# Designing a minibinder against HPr

How can one small protein cover a surface that mixes exposed hydrophobic side chains, charges and loop backbone? Each calls for a different partner, and burying a polar group without one carries a cost. That is the problem posed by this site on HPr, the phosphocarrier protein of the phosphotransferase system from Thermosulfurimonas.

Target sequence: MKIEEEIEIKGRLGLHARPAAKLAKALNGLKAQVLIGRGEKLVDARSILDVLTLAASAGTRLRIVAEGEEAEKALNEIKRVLEAYA

Starting binder, 87 residues: MNPILDLLKKLLKLTDEYEKAANAGDKKELRRVGDKIVDVEFELKDVIKNYKPGEPRDEFTAIVLEIDDKFEDNPKMEKEMDAFPKQ

This is the structural model for those sequences.
Amino acid sequence: MKIEEEIEIKGRLGLHARPAAKLAKALNGLKAQVLIGRGEKLVDARSILDVLTLAASAGTRLRIVAEGEEAEKALNEIKRVLEAYA
Amino acid sequence: MNPILDLLKKLLKLTDEYEKAANAGDKKELRRVGDKIVDVEFELKDVIKNYKPGEPRDEFTAIVLEIDDKFEDNPKMEKEMDAFPKQ
Repeated sequence: MKIEEEIEIKGRLGLHARPAAKLAKALNGLKAQVLIGRGEKLVDARSILDVLTLAASAGTRLRIVAEGEEAEKALNEIKRVLEAYA
Repeated sequence: MNPILDLLKKLLKLTDEYEKAANAGDKKELRRVGDKIVDVEFELKDVIKNYKPGEPRDEFTAIVLEIDDKFEDNPKMEKEMDAFPKQ
């Protein structure tokens, strides 16, 4: 199963240290590959440092691509994390 | 020496200061340290653009995880930081 969604990060700090860590923690143990990115750059959402290199500022629309057995659960977890920083 | 590592270590130190202020209920110190945390996060965003493959990824990752762990282990601290002025 493969699903894609776009979400805007609205928080003043954008995709900074804490949400990057929370993404990796939330995806731990889920049976899905998850990519997150902007434009044509997609990185492994479990990689805290790669997520930080996106340098996503407030207002950035992030692409989220989840694929696997638990793809929908993984997408929901990412939305929960990013919406807490909206 | 490494600008990313230096900023991450500074952020961790400020996180410890923020925790102490939150535990003490010191609103003035929370604002002072919170402002510094915001400044460091913006500086990190600028510097991280120059990240090169082969830099010490494990050390960077460990520091970021430790920072978030401190917030997750202290709901009062996390609530204060999440309520910090957005503008």

Every structure and effect here is computed from models of the binding interface, not measured. Each candidate makes substitutions in the binder and is compared with the working design, the best so far.

## D69N

What does D69N do in helix 3? It is predicted to strengthen binding. The aspartate's salt bridge with target K25 becomes a hydrogen bond from asparagine. Binder D68 and E72 already pair with that lysine, so a neutral partner may ease the crowding of negative charge. D69N enters the working design.

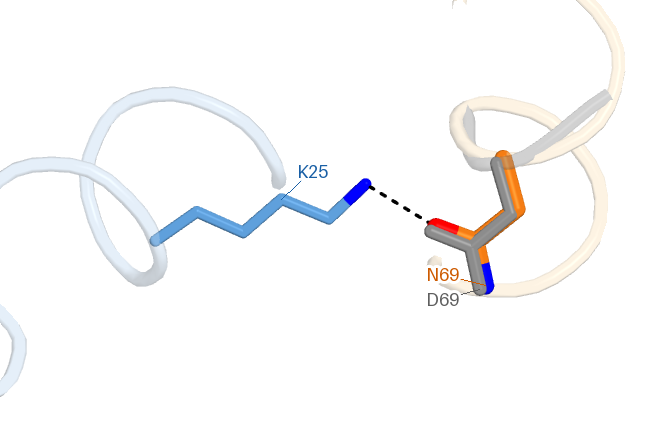
D69N beside target K25, with the old side chain gray, the new one orange and target residues blue. Each close-up shows one of several predicted models, with close polar atoms joined by dashes; some don't hold up in repeat predictions, and the text doesn't count them.

## R31K, K49P and R57L

How do R31K, K49P and R57L fare together? Predicted binding is reduced. Leucine at binder position 57 still rests against target L49 but cannot make arginine's hydrogen bond to S47 or salt bridge with D50, a plausible cost. Proline only grazes target A55, binder Y51 loses target T53, and position 31 has no steady contact either way.

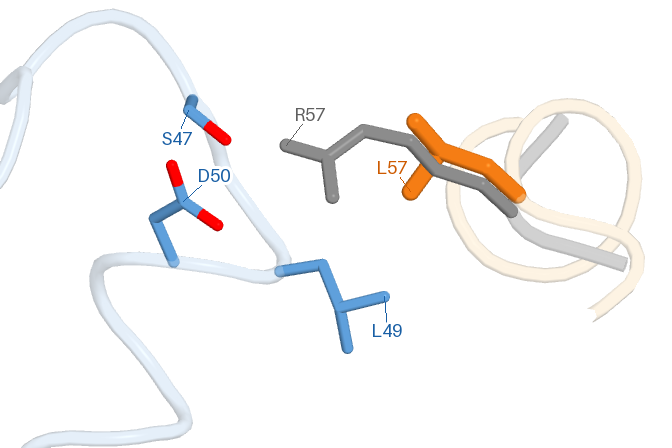
R57L with target S47, L49 and D50.

## F60K

Does F60K in helix 3 change anything? It is predicted to weaken binding. Both side chains lie against target L49, so the contacts alone do not explain the loss. Lysine's slender chain may cover the leucine less well than a ring does in this design.

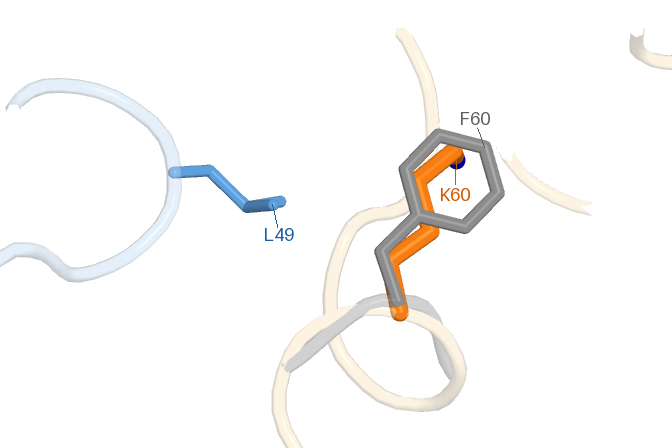
F60K beside target L49.

## I48T, R57Y and E78T

What follows from I48T, R57Y and E78T? Predicted binding is greatly reduced. In helix 2, T48 gains a hydrogen bond to the backbone of target L52 but stops packing against T53. Binder Y57 gives up the salt bridge with target D50, and T78 those with target R18 and K22. The lost charge pairs probably matter, though no substitution is isolated.

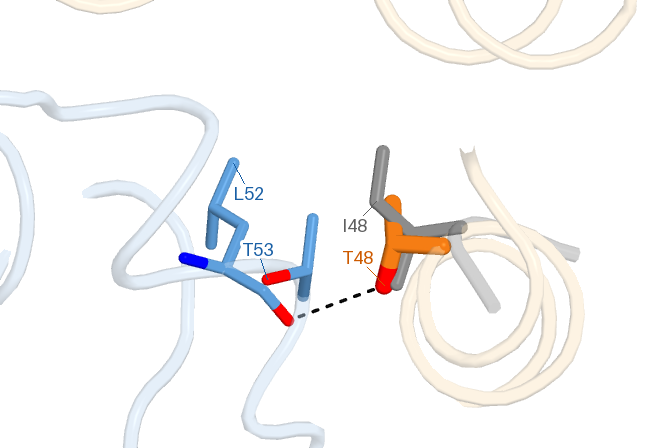
I48T with target L52 and T53.

## E41T, I48W and F84W

What about E41T, I48W and F84W? They are predicted to weaken binding sharply. Binder T41 lacks the hydrogen bond to target A17, and W48 trades target T53 for L49. Position 84 still only skims target R12, while binder D82 loses its salt bridge with target R18. The bulky W48 may disturb the fit, but it cannot be singled out.

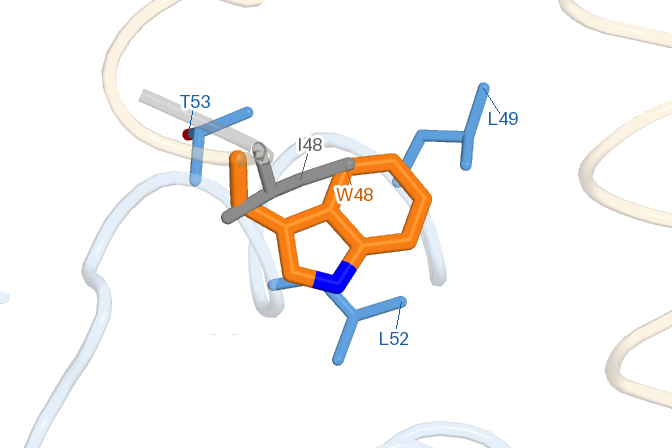
I48W with target L49, L52 and T53.

## E41D

What happens when E41D shortens a helix 2 side chain by one carbon? Predicted binding is reduced. Aspartate keeps target H16 but loses the packing against L13 and the hydrogen bond to the A17 backbone, even as binder P85 settles against target R12. The charge is the same, so reach appears to matter.

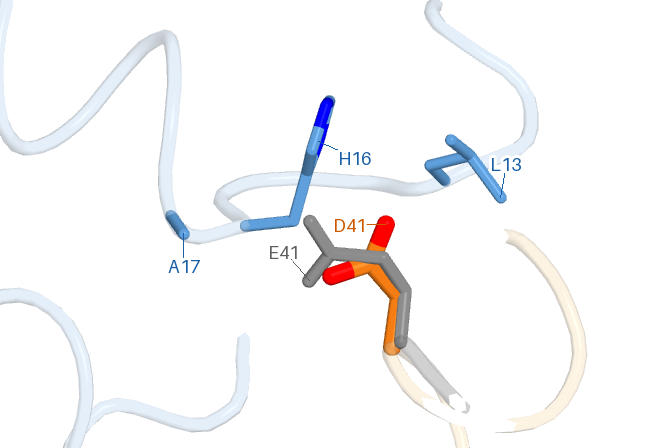
E41D with target L13, H16 and A17.

## K45S, F60L and I67L

Where do K45S, F60L and I67L lead? Predicted binding is essentially unchanged. Binder S45 drops lysine's hydrogen bonds to the backbone of target L13 and A56, and binder E41 loses its bond to target A17. Binder L60 still covers target L49, and position 67 stays peripheral. Those hydrogen bonds may be dispensable, or the leucines may compensate. The working design stays.

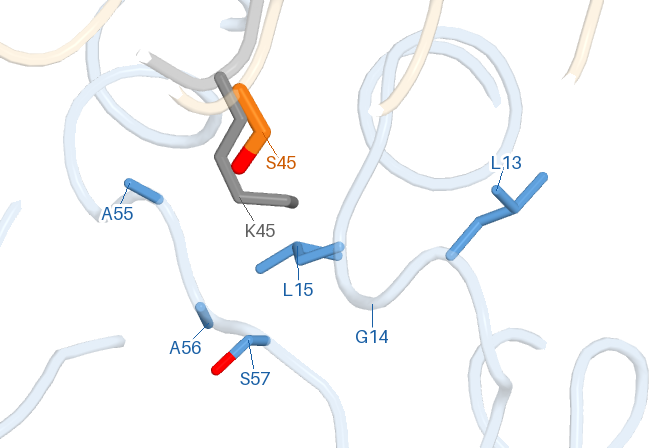
K45S with target L13, G14, L15, A55, A56 and S57.

## E41K, K49R and E72P

What is the effect of E41K, K49R and E72P? Predicted binding falls steeply, and the model cannot place the binder reliably, leaving no new contacts to read. Plausibly, lysine repels the backbone NH of target A17, while proline strains helix 3 and removes the salt bridges with target K22 and K25.

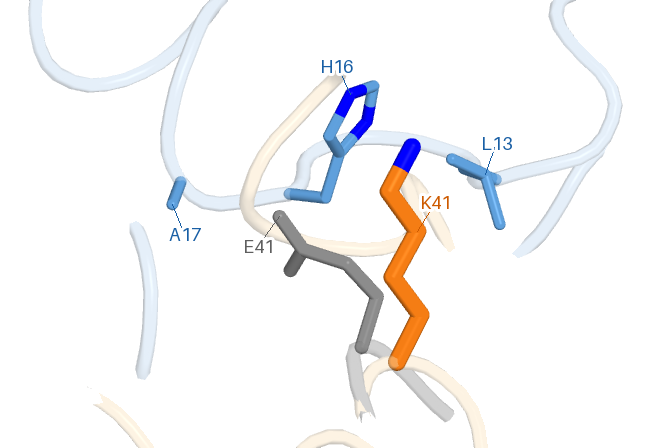
E41K laid onto the earlier design's pose, with target L13, H16 and A17.

## E41D, F42A and F71M

How does the binder respond to E41D, F42A and F71M? Predicted binding is much reduced, again with no dependable arrangement of the complex. Binder F42 lay against target L13, and F71 against target R18. Since E41D alone costs less, removing one or both rings probably adds to the damage.

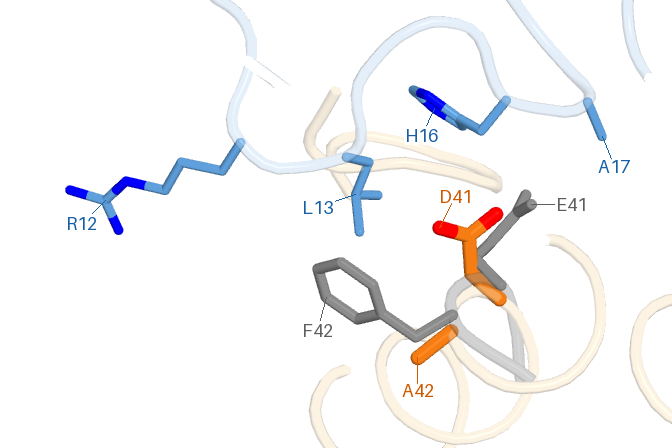
E41D and F42A laid onto the earlier design's pose, with target R12, L13, H16 and A17.

## D58E

Does D58E in helix 3 matter? Predicted binding stays about level. Neither acid makes steady contact with the target, and the substitution is not kept.

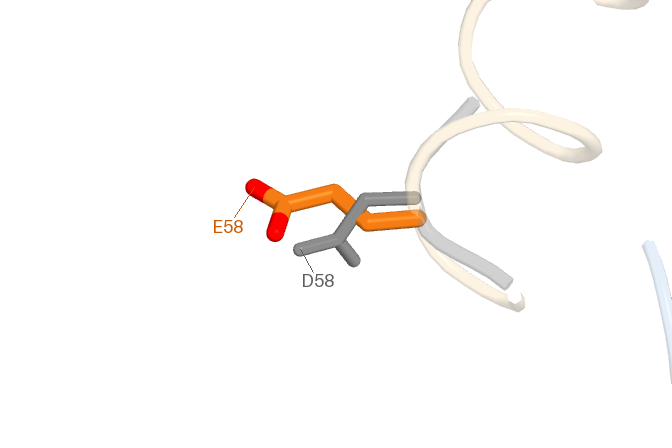
D58E, with no target residue close enough to draw.

## K49P, F60K and P85L

What comes of combining K49P, F60K and P85L? The set is predicted to strengthen binding. In helix 4, leucine packs against target L13, where proline only brushed R12. Binder K45 gains a hydrogen bond to the backbone of target L15, P49 makes only glancing contact, and K60 still meets target L49.

Because F60K alone is unfavorable, the gain seems to need one or both partners. The new leucine pairing is a likely source, though unproven. All three join the working design.

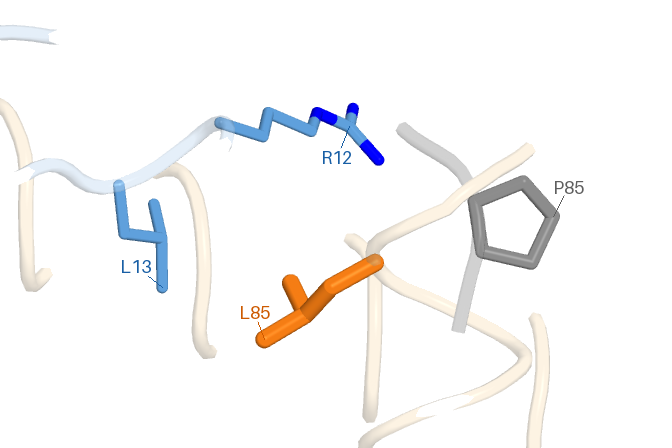
P85L with target R12 and L13.

## K27E, V38I and K45R

How do K27E, V38I and K45R in helix 2 compare? They leave predicted binding about the same. Binder I38 keeps target L13 but loses R12, and position 27 has no steady contact. Binder R45 lies against target A55 and S57 without lysine's backbone hydrogen bonds, and E41 loses its bond to target A17. These bonds again look expendable. None of the substitutions is kept.

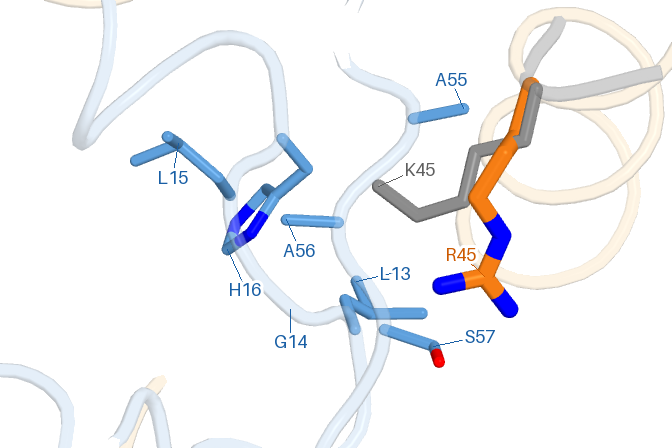
K45R with target L13, G14, L15, H16, A55, A56 and S57.

## D16N

What does D16N do in helix 1? Predicted binding is effectively unchanged. Unlike position 69, this one has no steady target partner to feel the lost charge. Aspartate stays.

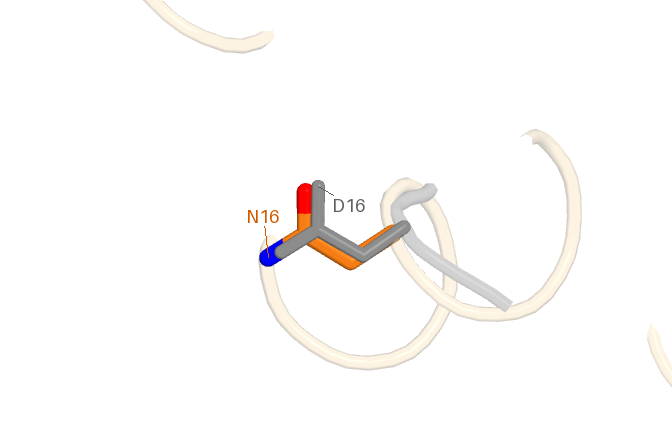
D16N, with no target residue near enough to show.

## F84H

Does F84H in helix 4 make a difference? Predicted binding holds steady. Either ring only grazes target R12, so its polarity probably counts for little. Phenylalanine stays.

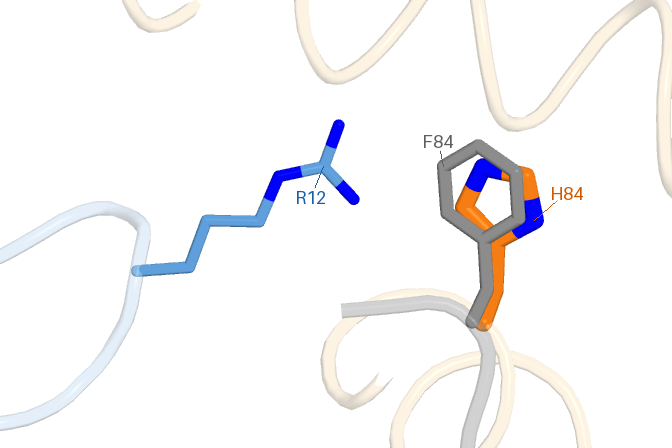
F84H beside target R12.

## L30M

And L30M in helix 2? It has no clear effect on predicted binding. Both hydrophobic side chains lack a steady target contact, and leucine is retained.

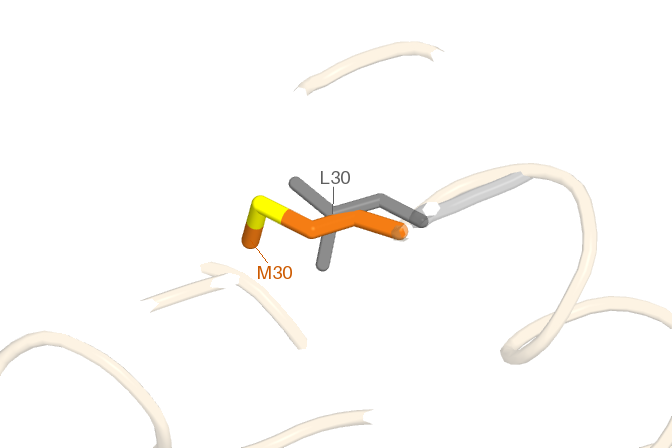
L30M, with no target residue within drawing range.

## E78Y

What does E78Y bring to helix 4? It is predicted to weaken binding severely, and the complex no longer has a reliable modelled position. Glutamate paired with target R18 and K22, which a neutral ring cannot do through charge. Together with the candidate containing E78T, this suggests that the basic patch needs an acid here.

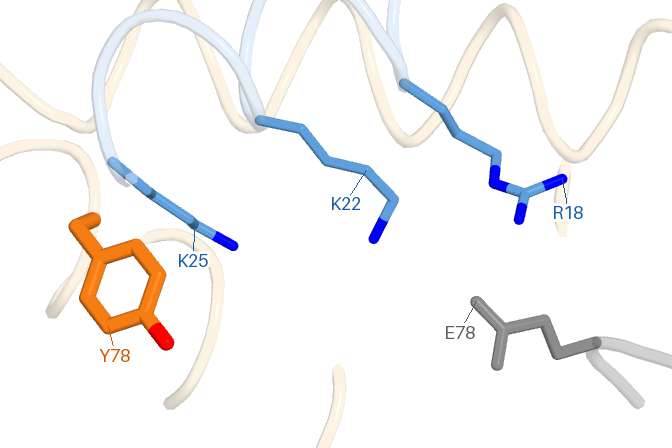
E78Y laid onto the earlier design's pose, with target R18, K22 and K25.

## V40T, P53K and P56L

What results from V40T, P53K and P56L? Predicted binding is improved. In the loop between helices 2 and 3, binder K53 forms a salt bridge with target D50 that proline could not, while binder R57 gives up its own. Positions 40 and 56 have no steady contact before or after. Lysine may be the better placed partner, or removing two prolines may relax the loop. All three are kept.

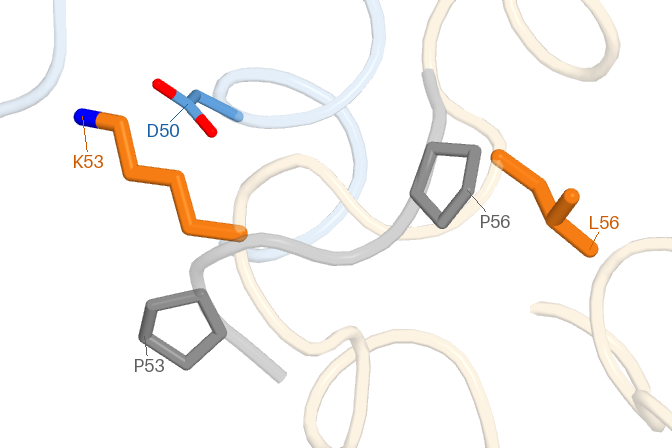
P53K and P56L with target D50.

## What this target wants

The best design carries V40T, K49P, P53K, P56L, F60K, D69N and P85L, and its predicted binding is greatly improved over the start, with a confidently modelled interface.

Final sequence: MNPILDLLKKLLKLTDEYEKAANAGDKKELRRVGDKIVDTEFELKDVIPNYKKGELRDEKTAIVLEIDNKFEDNPKMEKEMDAFLKQ

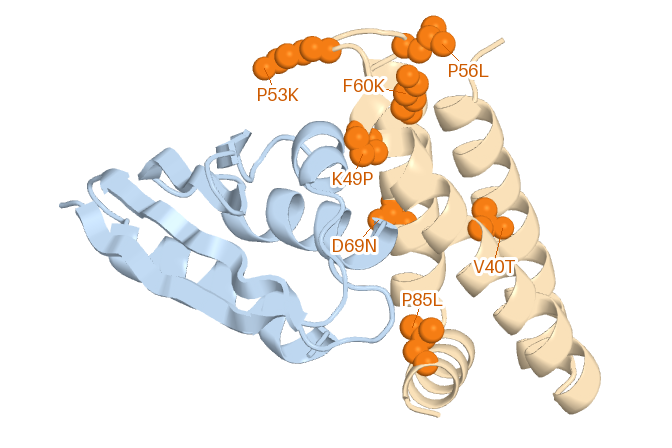
The final complex, with the target pale blue, the binder pale orange and side chains that differ from the start as orange spheres.

The predictions favor hydrophobic cover for target L13 from binder V38, F42 and L85, with the full reach of glutamate at 41. Binder I48, Y51, V64 and L65 cover the target's nonpolar stretch around I48, L49, L52 and T53. Lysine at 60 succeeds only alongside other substitutions.

For target R18, K22 and K25, the models favor binder acids at 68, 72, 78 and 82, with F71 against the arginine and neutral asparagine at 69. Target D50 appears to want a positive partner, supplied by binder K53 while R57 bonds to target S47. Position 45 seems more tolerant than its hydrogen bonds suggest.

The predictions argue most directly against shortening E41 or replacing E78 with tyrosine. Evidence from combined substitutions also counsels against threonine or tryptophan at binder position 48, proline at 72, and removing the rings at 42 and 71.